Client: What is the target, and where is its binding site?

Consultant: It is a peptidase A2 domain-containing protein from the Microgenomates group, possibly just one domain of it. The site combines a largely hydrophobic stretch of helix with nearby strands and loops bearing charged side chains.

Client: The target sequence is: MIYQYLDLQGNADTKFATYPLIPTLLLYKHQLIKTPIRGLIDSGAQRSYCHMVIGEYLRINFKKKKPVISTAANGTKFKGFLETINLLVSGRKIETPLIFSSQMNPIFPLVLGQEGFFSHFKICFNKSKDEFTVE

The starting minibinder, 79 residues long, is: MYKEEILKEFYDEAIERGAEIEELVFLLLLIKKKYGLSKKVVDKIADLIDEYSKIKSDDKEKLKKELVNKIREILEEND

Computed backbone of the complex, before any changes:
Amino acid sequence: MIYQYLDLQGNADTKFATYPLIPTLLLYKHQLIKTPIRGLIDSGAQRSYCHMVIGEYLRINFKKKKPVISTAANGTKFKGFLETINLLVSGRKIETPLIFSSQMNPIFPLVLGQEGFFSHFKICFNKSKDEFTVE
Amino acid sequence: MYKEEILKEFYDEAIERGAEIEELVFLLLLIKKKYGLSKKVVDKIADLIDEYSKIKSDDKEKLKKELVNKIREILEEND
Repeated sequence: MIYQYLDLQGNADTKFATYPLIPTLLLYKHQLIKTPIRGLIDSGAQRSYCHMVIGEYLRINFKKKKPVISTAANGTKFKGFLETINLLVSGRKIETPLIFSSQMNPIFPLVLGQEGFFSHFKICFNKSKDEFTVE
Repeated sequence: MYKEEILKEFYDEAIERGAEIEELVFLLLLIKKKYGLSKKVVDKIADLIDEYSKIKSDDKEKLKKELVNKIREILEEND
């Protein structure tokens, strides 16, 4: 499928910047967020991430989970919880392990990385036309 | 309840920032956590956002203002 890069209106730091954002439906067991969440396709991310409030709404029980700690490039610790959910994206249903964290940049509540997203698709970025494809 | 604060957040995101209606779902979940909204209220607003995200209109700003007014009604009915 062919997608357009999308802007993030109202943010002065990202005004007129466009990003490879793909509409993604999130499903956990019987819980579905009916309205697509825009996922940032990030080839520089080894893992995929989701904002923790989304996981809470999907009824993921984080109290029974052991946290996953990672270190950002600047040395700060990034805490999250690993859970596998289903994504409905680009006409397919895939299982994707996501790290749910409240430390996410709220501009990008869903980040789709190498593991669990890129492994399912052929992804081509054509920034010169502001387009990308997911097949 | 923090009705006026909540409505201002939706208005500012949709009208002042120019966010698309579907982008308001994540804001709703942040608002749920910040103000302690019940799941019943959140589900009603989420369904409304989904409904409005599918409406085709030449006047998006009018549609967004109508959405914010409907959100007000839900908040008032569920004091």

Consultant: All the structures and binding outcomes here are computed, and none is measured. Each mutant is made from the best design so far, the reference, and compared with it.

Client: Take D to Q at position 50, in the binder's third helix, where D50 hydrogen-bonds to target T35. Is binding tighter or looser?

Consultant: Far looser, by prediction, with no reliable bound arrangement. Glutamine is longer and uncharged, and the extra reach may put its polar end out of register with T35.

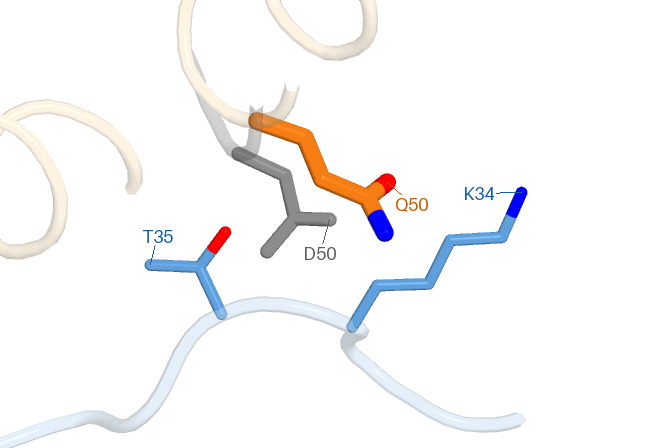
D to Q at position 50 near target K34 and T35, with the old side chain gray, the new one orange and target residues blue. Dashes in these pictures mark polar contacts in a single prediction; the discussion ignores those that don't recur across predictions.

Client: How does A to G at position 46 rank? In the same helix, A46 only grazes target T35 and Y57.

Consultant: Far below the reference, and the prediction settles on no clear complex. Such faint contacts hardly explain that, but glycine's flexibility may destabilize the helix.

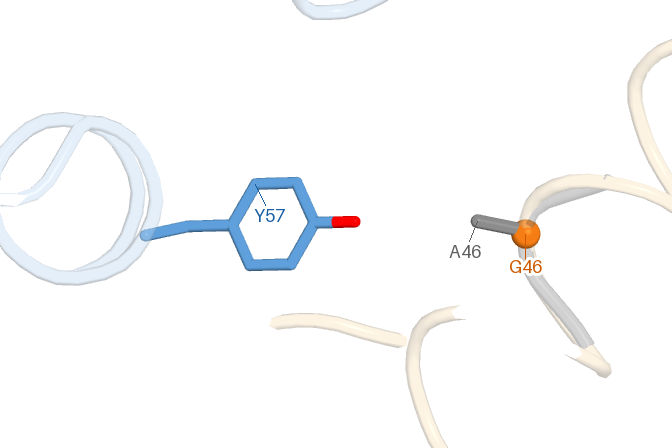
A to G at position 46, overlaid on the reference pose near target Y57.

Client: Is D to N at position 47 an improvement? This third-helix aspartate forms a salt bridge with target K34.

Consultant: No, a large predicted step backward, leaving the placement uncertain. Asparagine keeps the shape but drops the charge, which may matter in this particular design.

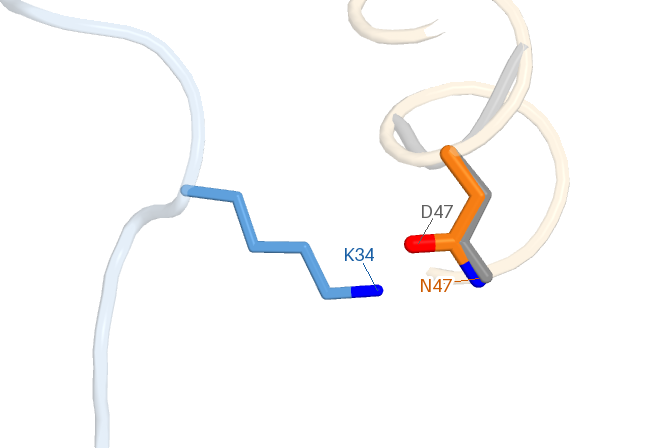
D to N at position 47, overlaid on the reference pose near target K34.

Client: In the binder's second helix, E23 lies against target R38 and forms a salt bridge with it. Does E to I at position 23 tighten or loosen binding?

Consultant: It is predicted to loosen it. I23 touches target L8 and R38, but cannot pair with the charge, the likely cost. Elsewhere, binder K32 picks up target Y57, binder L29 and K33 leave target V53, and binder D50 trades its hydrogen bond to T35 for simple contact.

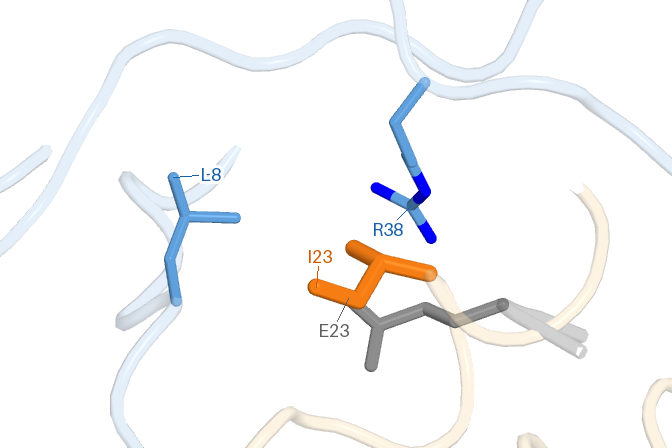
E to I at position 23, with target L8 and R38.

Client: Consider A to T at position 19, L to V at position 29 and A to P at position 46 together. Loop residue A19 brushes target Q9, second-helix L29 rests on target V53, I54 and Y57, and A46 grazes T35 and Y57. Where does this mutant rank?

Consultant: Far below the reference, with no dependable binding mode predicted. Valine may fall short of the hydrophobic patch and proline may kink the helix, but the edits cannot be judged separately.

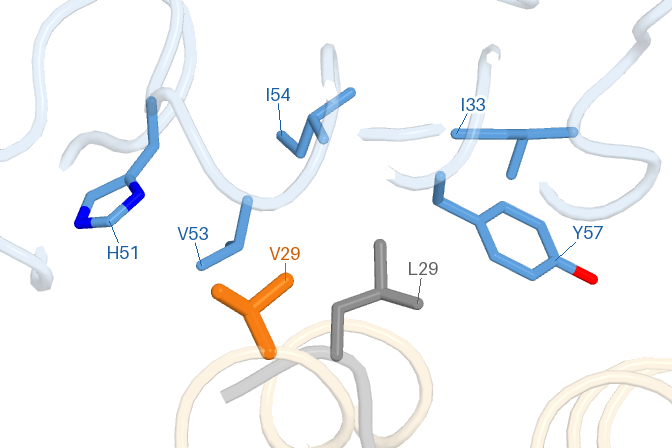
L to V at position 29, overlaid on the reference pose near target V53, I54 and Y57.

Client: Do A to E at position 19, E to D at position 22 and F to N at position 26 together improve things? A19 brushes Q9. In the second helix, E22 pairs with target R38, and F26 nestles among target H51, V53, I54, P106 and P109.

Consultant: No, a large step backward in the prediction, which yields no convincing complex. A small amide replacing the ring in a hydrophobic hollow is my main suspect, though the other edits may contribute.

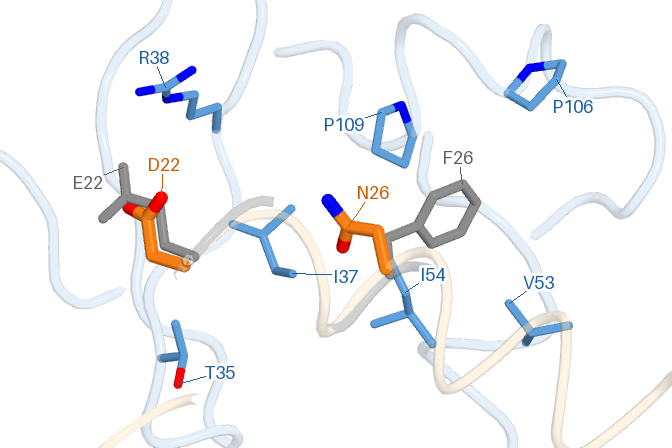
F to N at position 26 and E to D at position 22, overlaid on the reference pose near target R38, V53, I54 and P109.

Client: Third-helix D43 hydrogen-bonds to target Y57. Is binding tighter or looser with D to E at position 43?

Consultant: Much looser, as predicted, and the binder's position becomes unclear. The charge is unchanged, so the longer side chain may fit poorly beside the tyrosine.

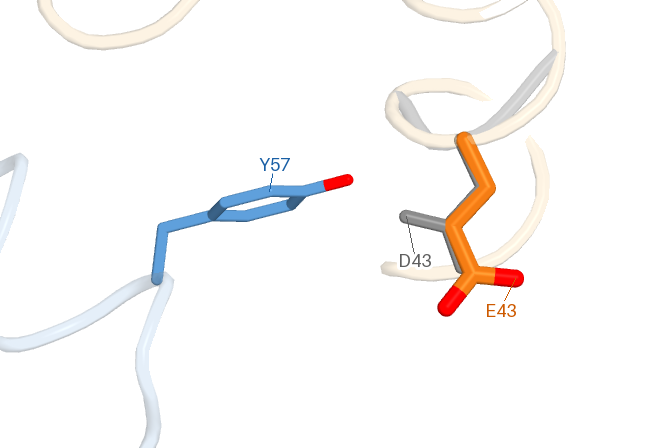
D to E at position 43, overlaid on the reference pose near target Y57.

Client: Now combine R to H at position 17, F to D at position 26 and D to R at position 50. First-helix R17 touches target G10, with a hydrogen bond between their backbones. F26 fills the hollow, and D50 bonds to T35. What is the ranking?

Consultant: Far below the reference, with no trustworthy complex computed. Burying an acid in the hollow should be costly, as might an arginine near target K34, but no single edit can be blamed.

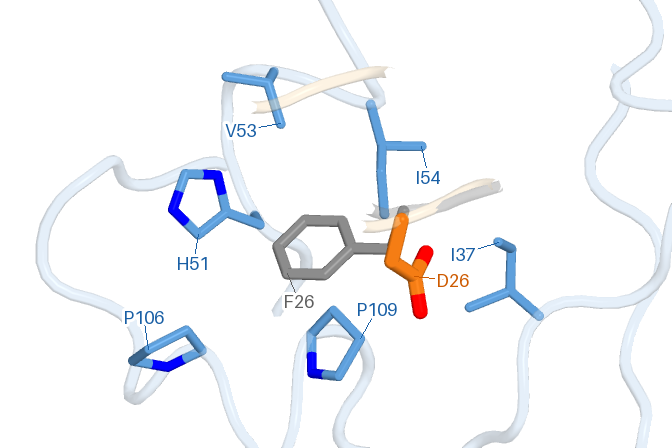
F to D at position 26, overlaid on the reference pose near target H51, V53, I54, P106 and P109.

Client: Is E to D at position 20 an improvement? E20, in the loop before the binder's second helix, makes only glancing contact with target R38.

Consultant: Yes, a predicted improvement, and it becomes the reference. D20 sits against R38 and forms a salt bridge. The shorter side chain apparently holds the charge where the arginine can use it.

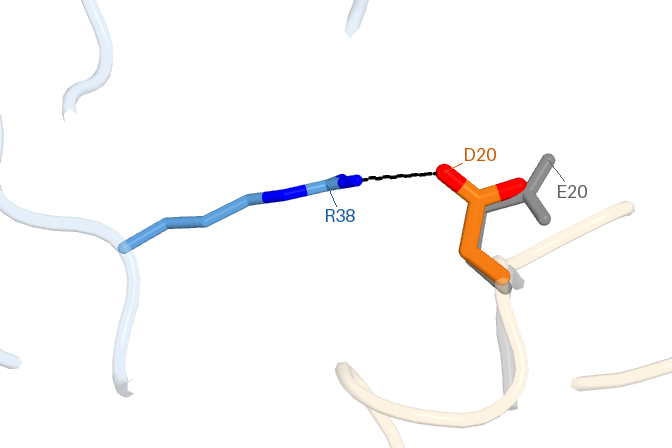
E to D at position 20, with target R38.

Client: Does D to G at position 47, replacing the partner of target K34, bind more tightly or more loosely?

Consultant: Far more loosely, by prediction, without a well-defined complex. Glycine offers the lysine no polar side chain and may also weaken the helix.

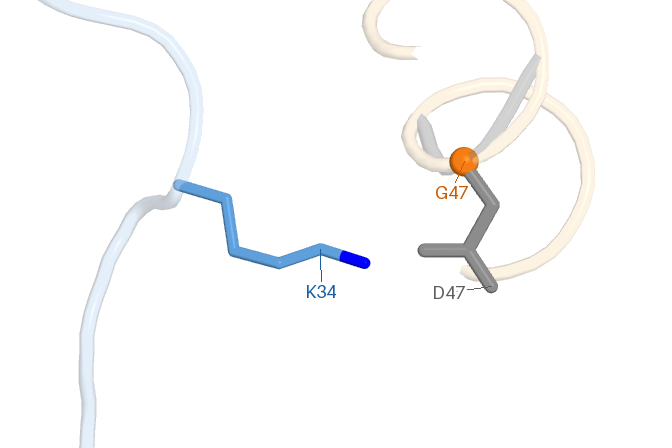
D to G at position 47, overlaid on the reference pose near target K34.

Client: Take E to S at position 13, V to N at position 42 and D to F at position 50. First-helix E13 has no lasting target contact, third-helix V42 leans on target Y57, and D50 bonds to T35. How does the combination rank?

Consultant: Far below the reference, with no secure placement predicted. Asparagine is a poorer hydrophobic partner for Y57, and phenylalanine cannot supply the bond to T35. Either could matter, but neither edit is isolated.

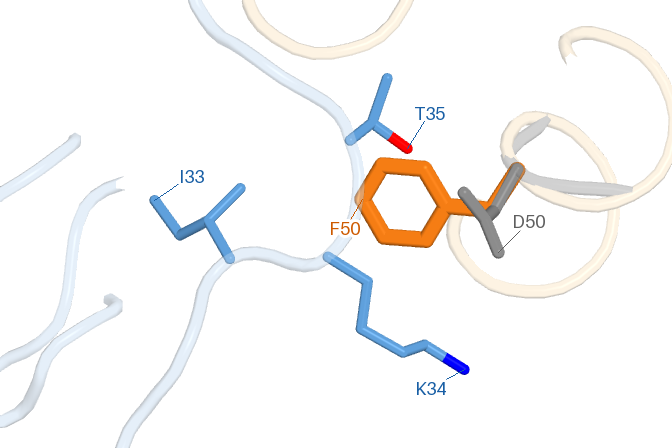
D to F at position 50, overlaid on the reference pose near target I33, K34 and T35.

Client: Is E to D at position 23 an improvement? E23 still lies against target R38, paired with its charge.

Consultant: Yes, the prediction improves, and this edit is carried forward. D23 keeps the salt bridge with less side-chain contact, while binder R17 loses its hold on target G10. The contacts don't explain the gain, though a shorter acid may give up less flexibility on binding.

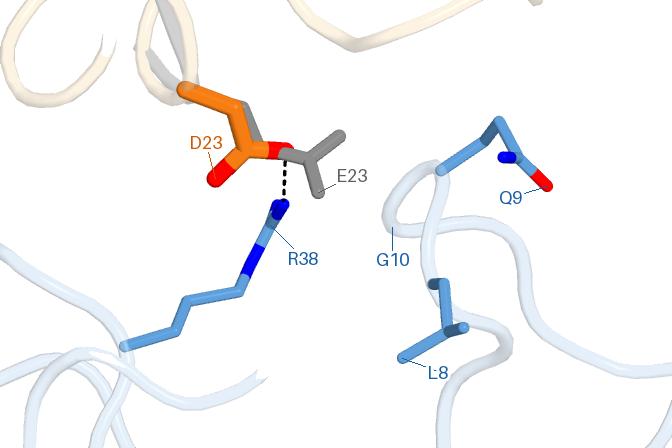
E to D at position 23, with target L8, Q9, G10 and R38.

Client: What about D to P at position 43, where D43 bonds to target Y57: tighter or looser?

Consultant: Predicted binding is much looser, and no firm arrangement emerges. Proline removes the carboxylate and probably distorts the third helix.

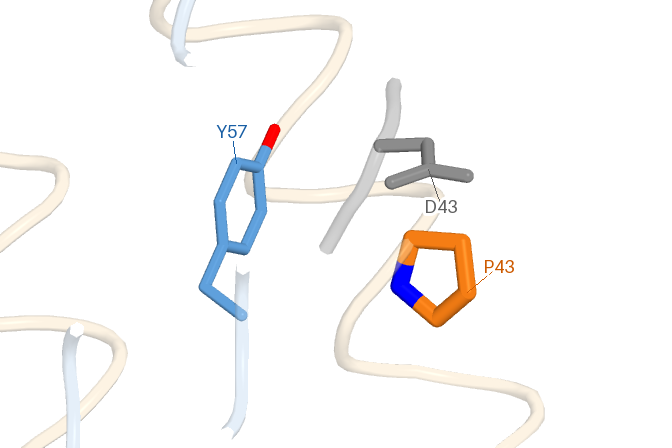
D to P at position 43, with target Y57.

Client: How does F to W at position 26 rank? F26 contacts target H51, V53, I54, P106 and P109.

Consultant: Far below the reference, and the modelled complex is unreliable. Tryptophan is aromatic too, so its greater bulk probably exceeds what the hollow accepts.

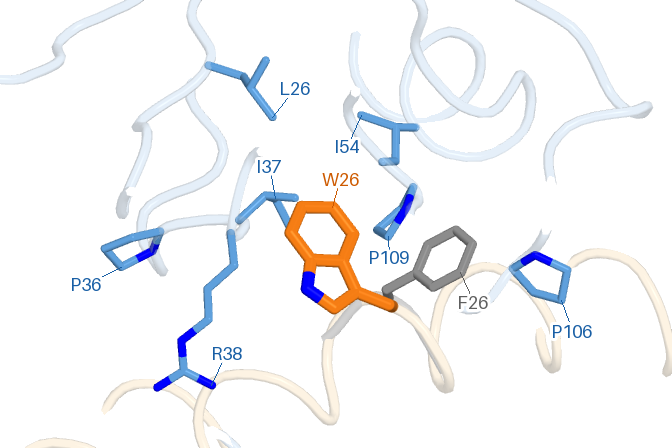
F to W at position 26, overlaid on the reference pose near target I37, I54, P106 and P109.

Client: Is D to N at position 47 an improvement on the present reference? D47 still has its salt bridge to target K34.

Consultant: No, roughly equal in the prediction, so it is not kept. N47 hydrogen-bonds to K34 instead. The same edit is very costly in the starting design, so the aspartates now at binder positions 20 and 23 may make this charge dispensable.

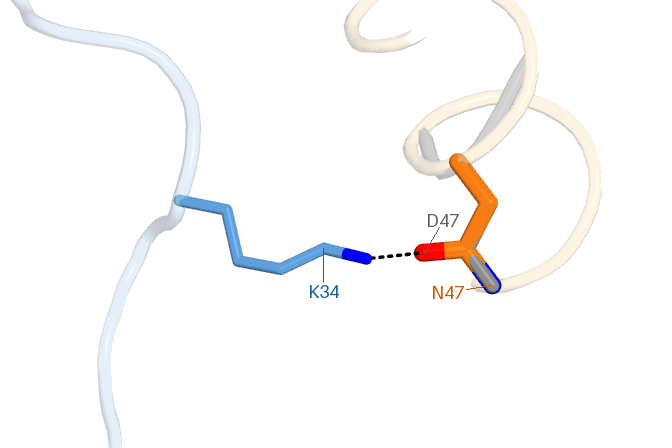
D to N at position 47, with target K34.

Client: Second-helix V25 rests on target T35. Does V to L at position 25 bind more tightly or more loosely?

Consultant: More tightly, by prediction, making it the new reference. L25 still rests on T35, and binder D43 loses its bond to Y57, so the contacts offer no clear reason. Leucine may fill the space better, and it generally suits helices better than valine.

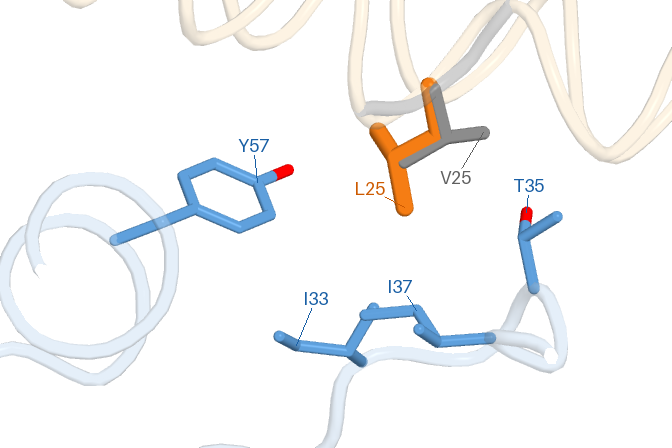
V to L at position 25, with target I33, T35, I37 and Y57.

Client: Where does S to P at position 38 rank? Binder S38, in the loop before the third helix, makes no persistent contact with the target.

Consultant: Level with the reference in the prediction, so serine stays. Proline also stays clear of the target, and the loop seems to tolerate its rigidity.

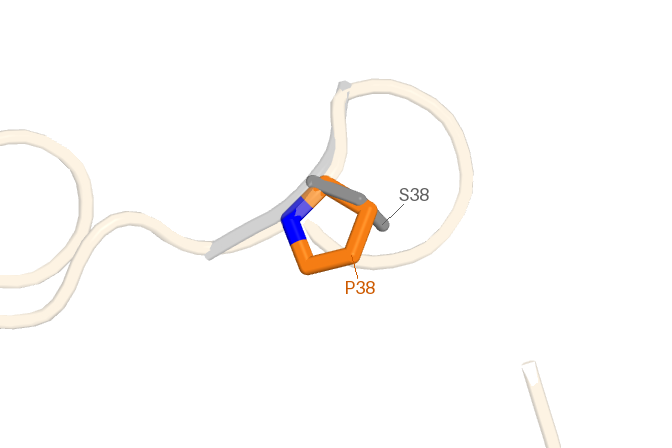
S to P at position 38, with no target residue close enough to draw.

Client: Consider K to R at position 33, K to R at position 39 and D to N at position 50. Second-helix K33 touches target V53 and pairs with target E56. Third-helix K39 lies against target R59, despite their like charges. D50 touches target K34 and bonds to T35. Is this an improvement?

Consultant: Yes, a predicted improvement, and all three edits are kept. R33 and N50 preserve the old contacts. R39 remains beside R59, but also lies on target Y57 and hydrogen-bonds to its backbone. Elsewhere, binder L25 reaches target I37, D43 regains its bond to Y57, and D47 loses its salt bridge. The added grip on Y57 may help, but the credit belongs to the set.

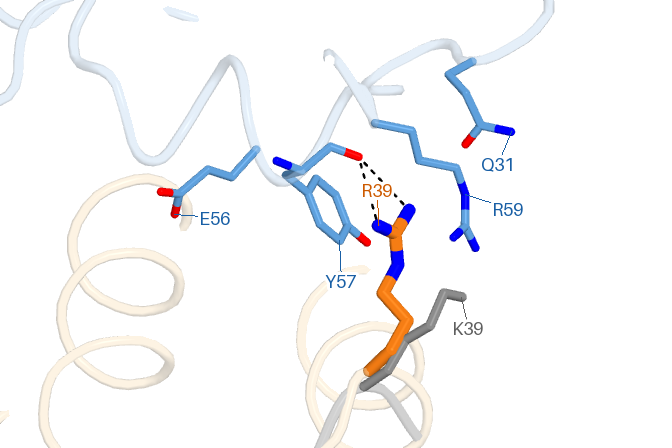
K to R at position 39, with target Q31, E56, Y57 and R59.

Client: E22 forms a salt bridge with target R38. With E to P at position 22, is binding tighter or looser?

Consultant: Neither; it is predicted to bind about as well, so E22 stays. P22 only skims target T35 and P36, while the backbone of binder R17 gains a hydrogen bond to target Q9. Binder D20 and D23 probably satisfy R38 already, and proline is often tolerated near the start of a helix.

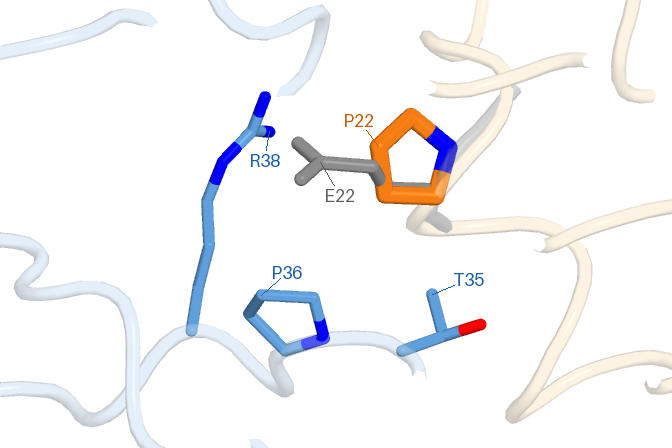
E to P at position 22, with target T35, P36 and R38.

Client: Which design is best overall?

Consultant: The one carrying D20, D23, L25, R33, R39 and N50. It is predicted to bind far better than the start, with a confidently modelled interface. Its sequence is: MYKEEILKEFYDEAIERGADIEDLLFLLLLIKRKYGLSRKVVDKIADLINEYSKIKSDDKEKLKKELVNKIREILEEND

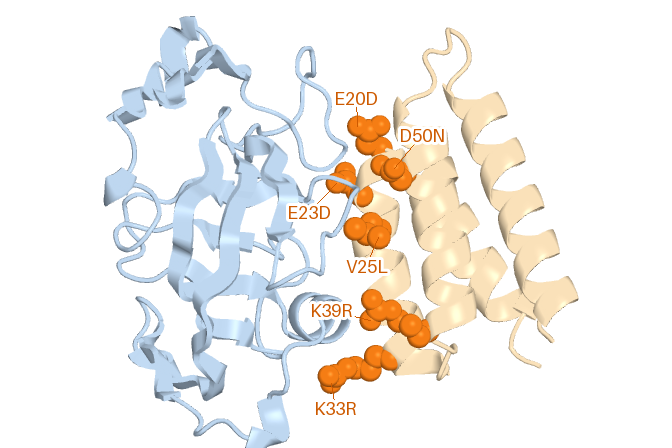
The final complex, with the target pale blue, the binder pale orange and side chains that differ from the start as orange spheres.

Client: So what does this target want from a binder?

Consultant: The predictions favor a hydrophobic center on the binder's second helix. F26 fills the hollow formed by target H51, V53, I54, P106 and P109, supported by L29 and L30 on the target's helix and L25 on T35 and I37. Binder V42 adds contact with target Y57.

At one edge, they favor acids around target R38, especially short aspartates at binder positions 20 and 23, while E22 appears replaceable. Across the site, binder R33 pairs with target E56 and binder R39 engages Y57, although these arginines are only assessed together with N50. The third helix seems to want short polar side chains: aspartate at position 43 for Y57, and aspartate or asparagine at position 50 for T35. The need for a charge at position 47 depends on the rest of the design.

The predictions argue against tryptophan at binder position 26, isoleucine at 23, glutamate or proline at 43, glutamine at 50, and glycine at 46 or 47. Polar residues at 26 also look unfavorable, though that evidence comes only from combined edits.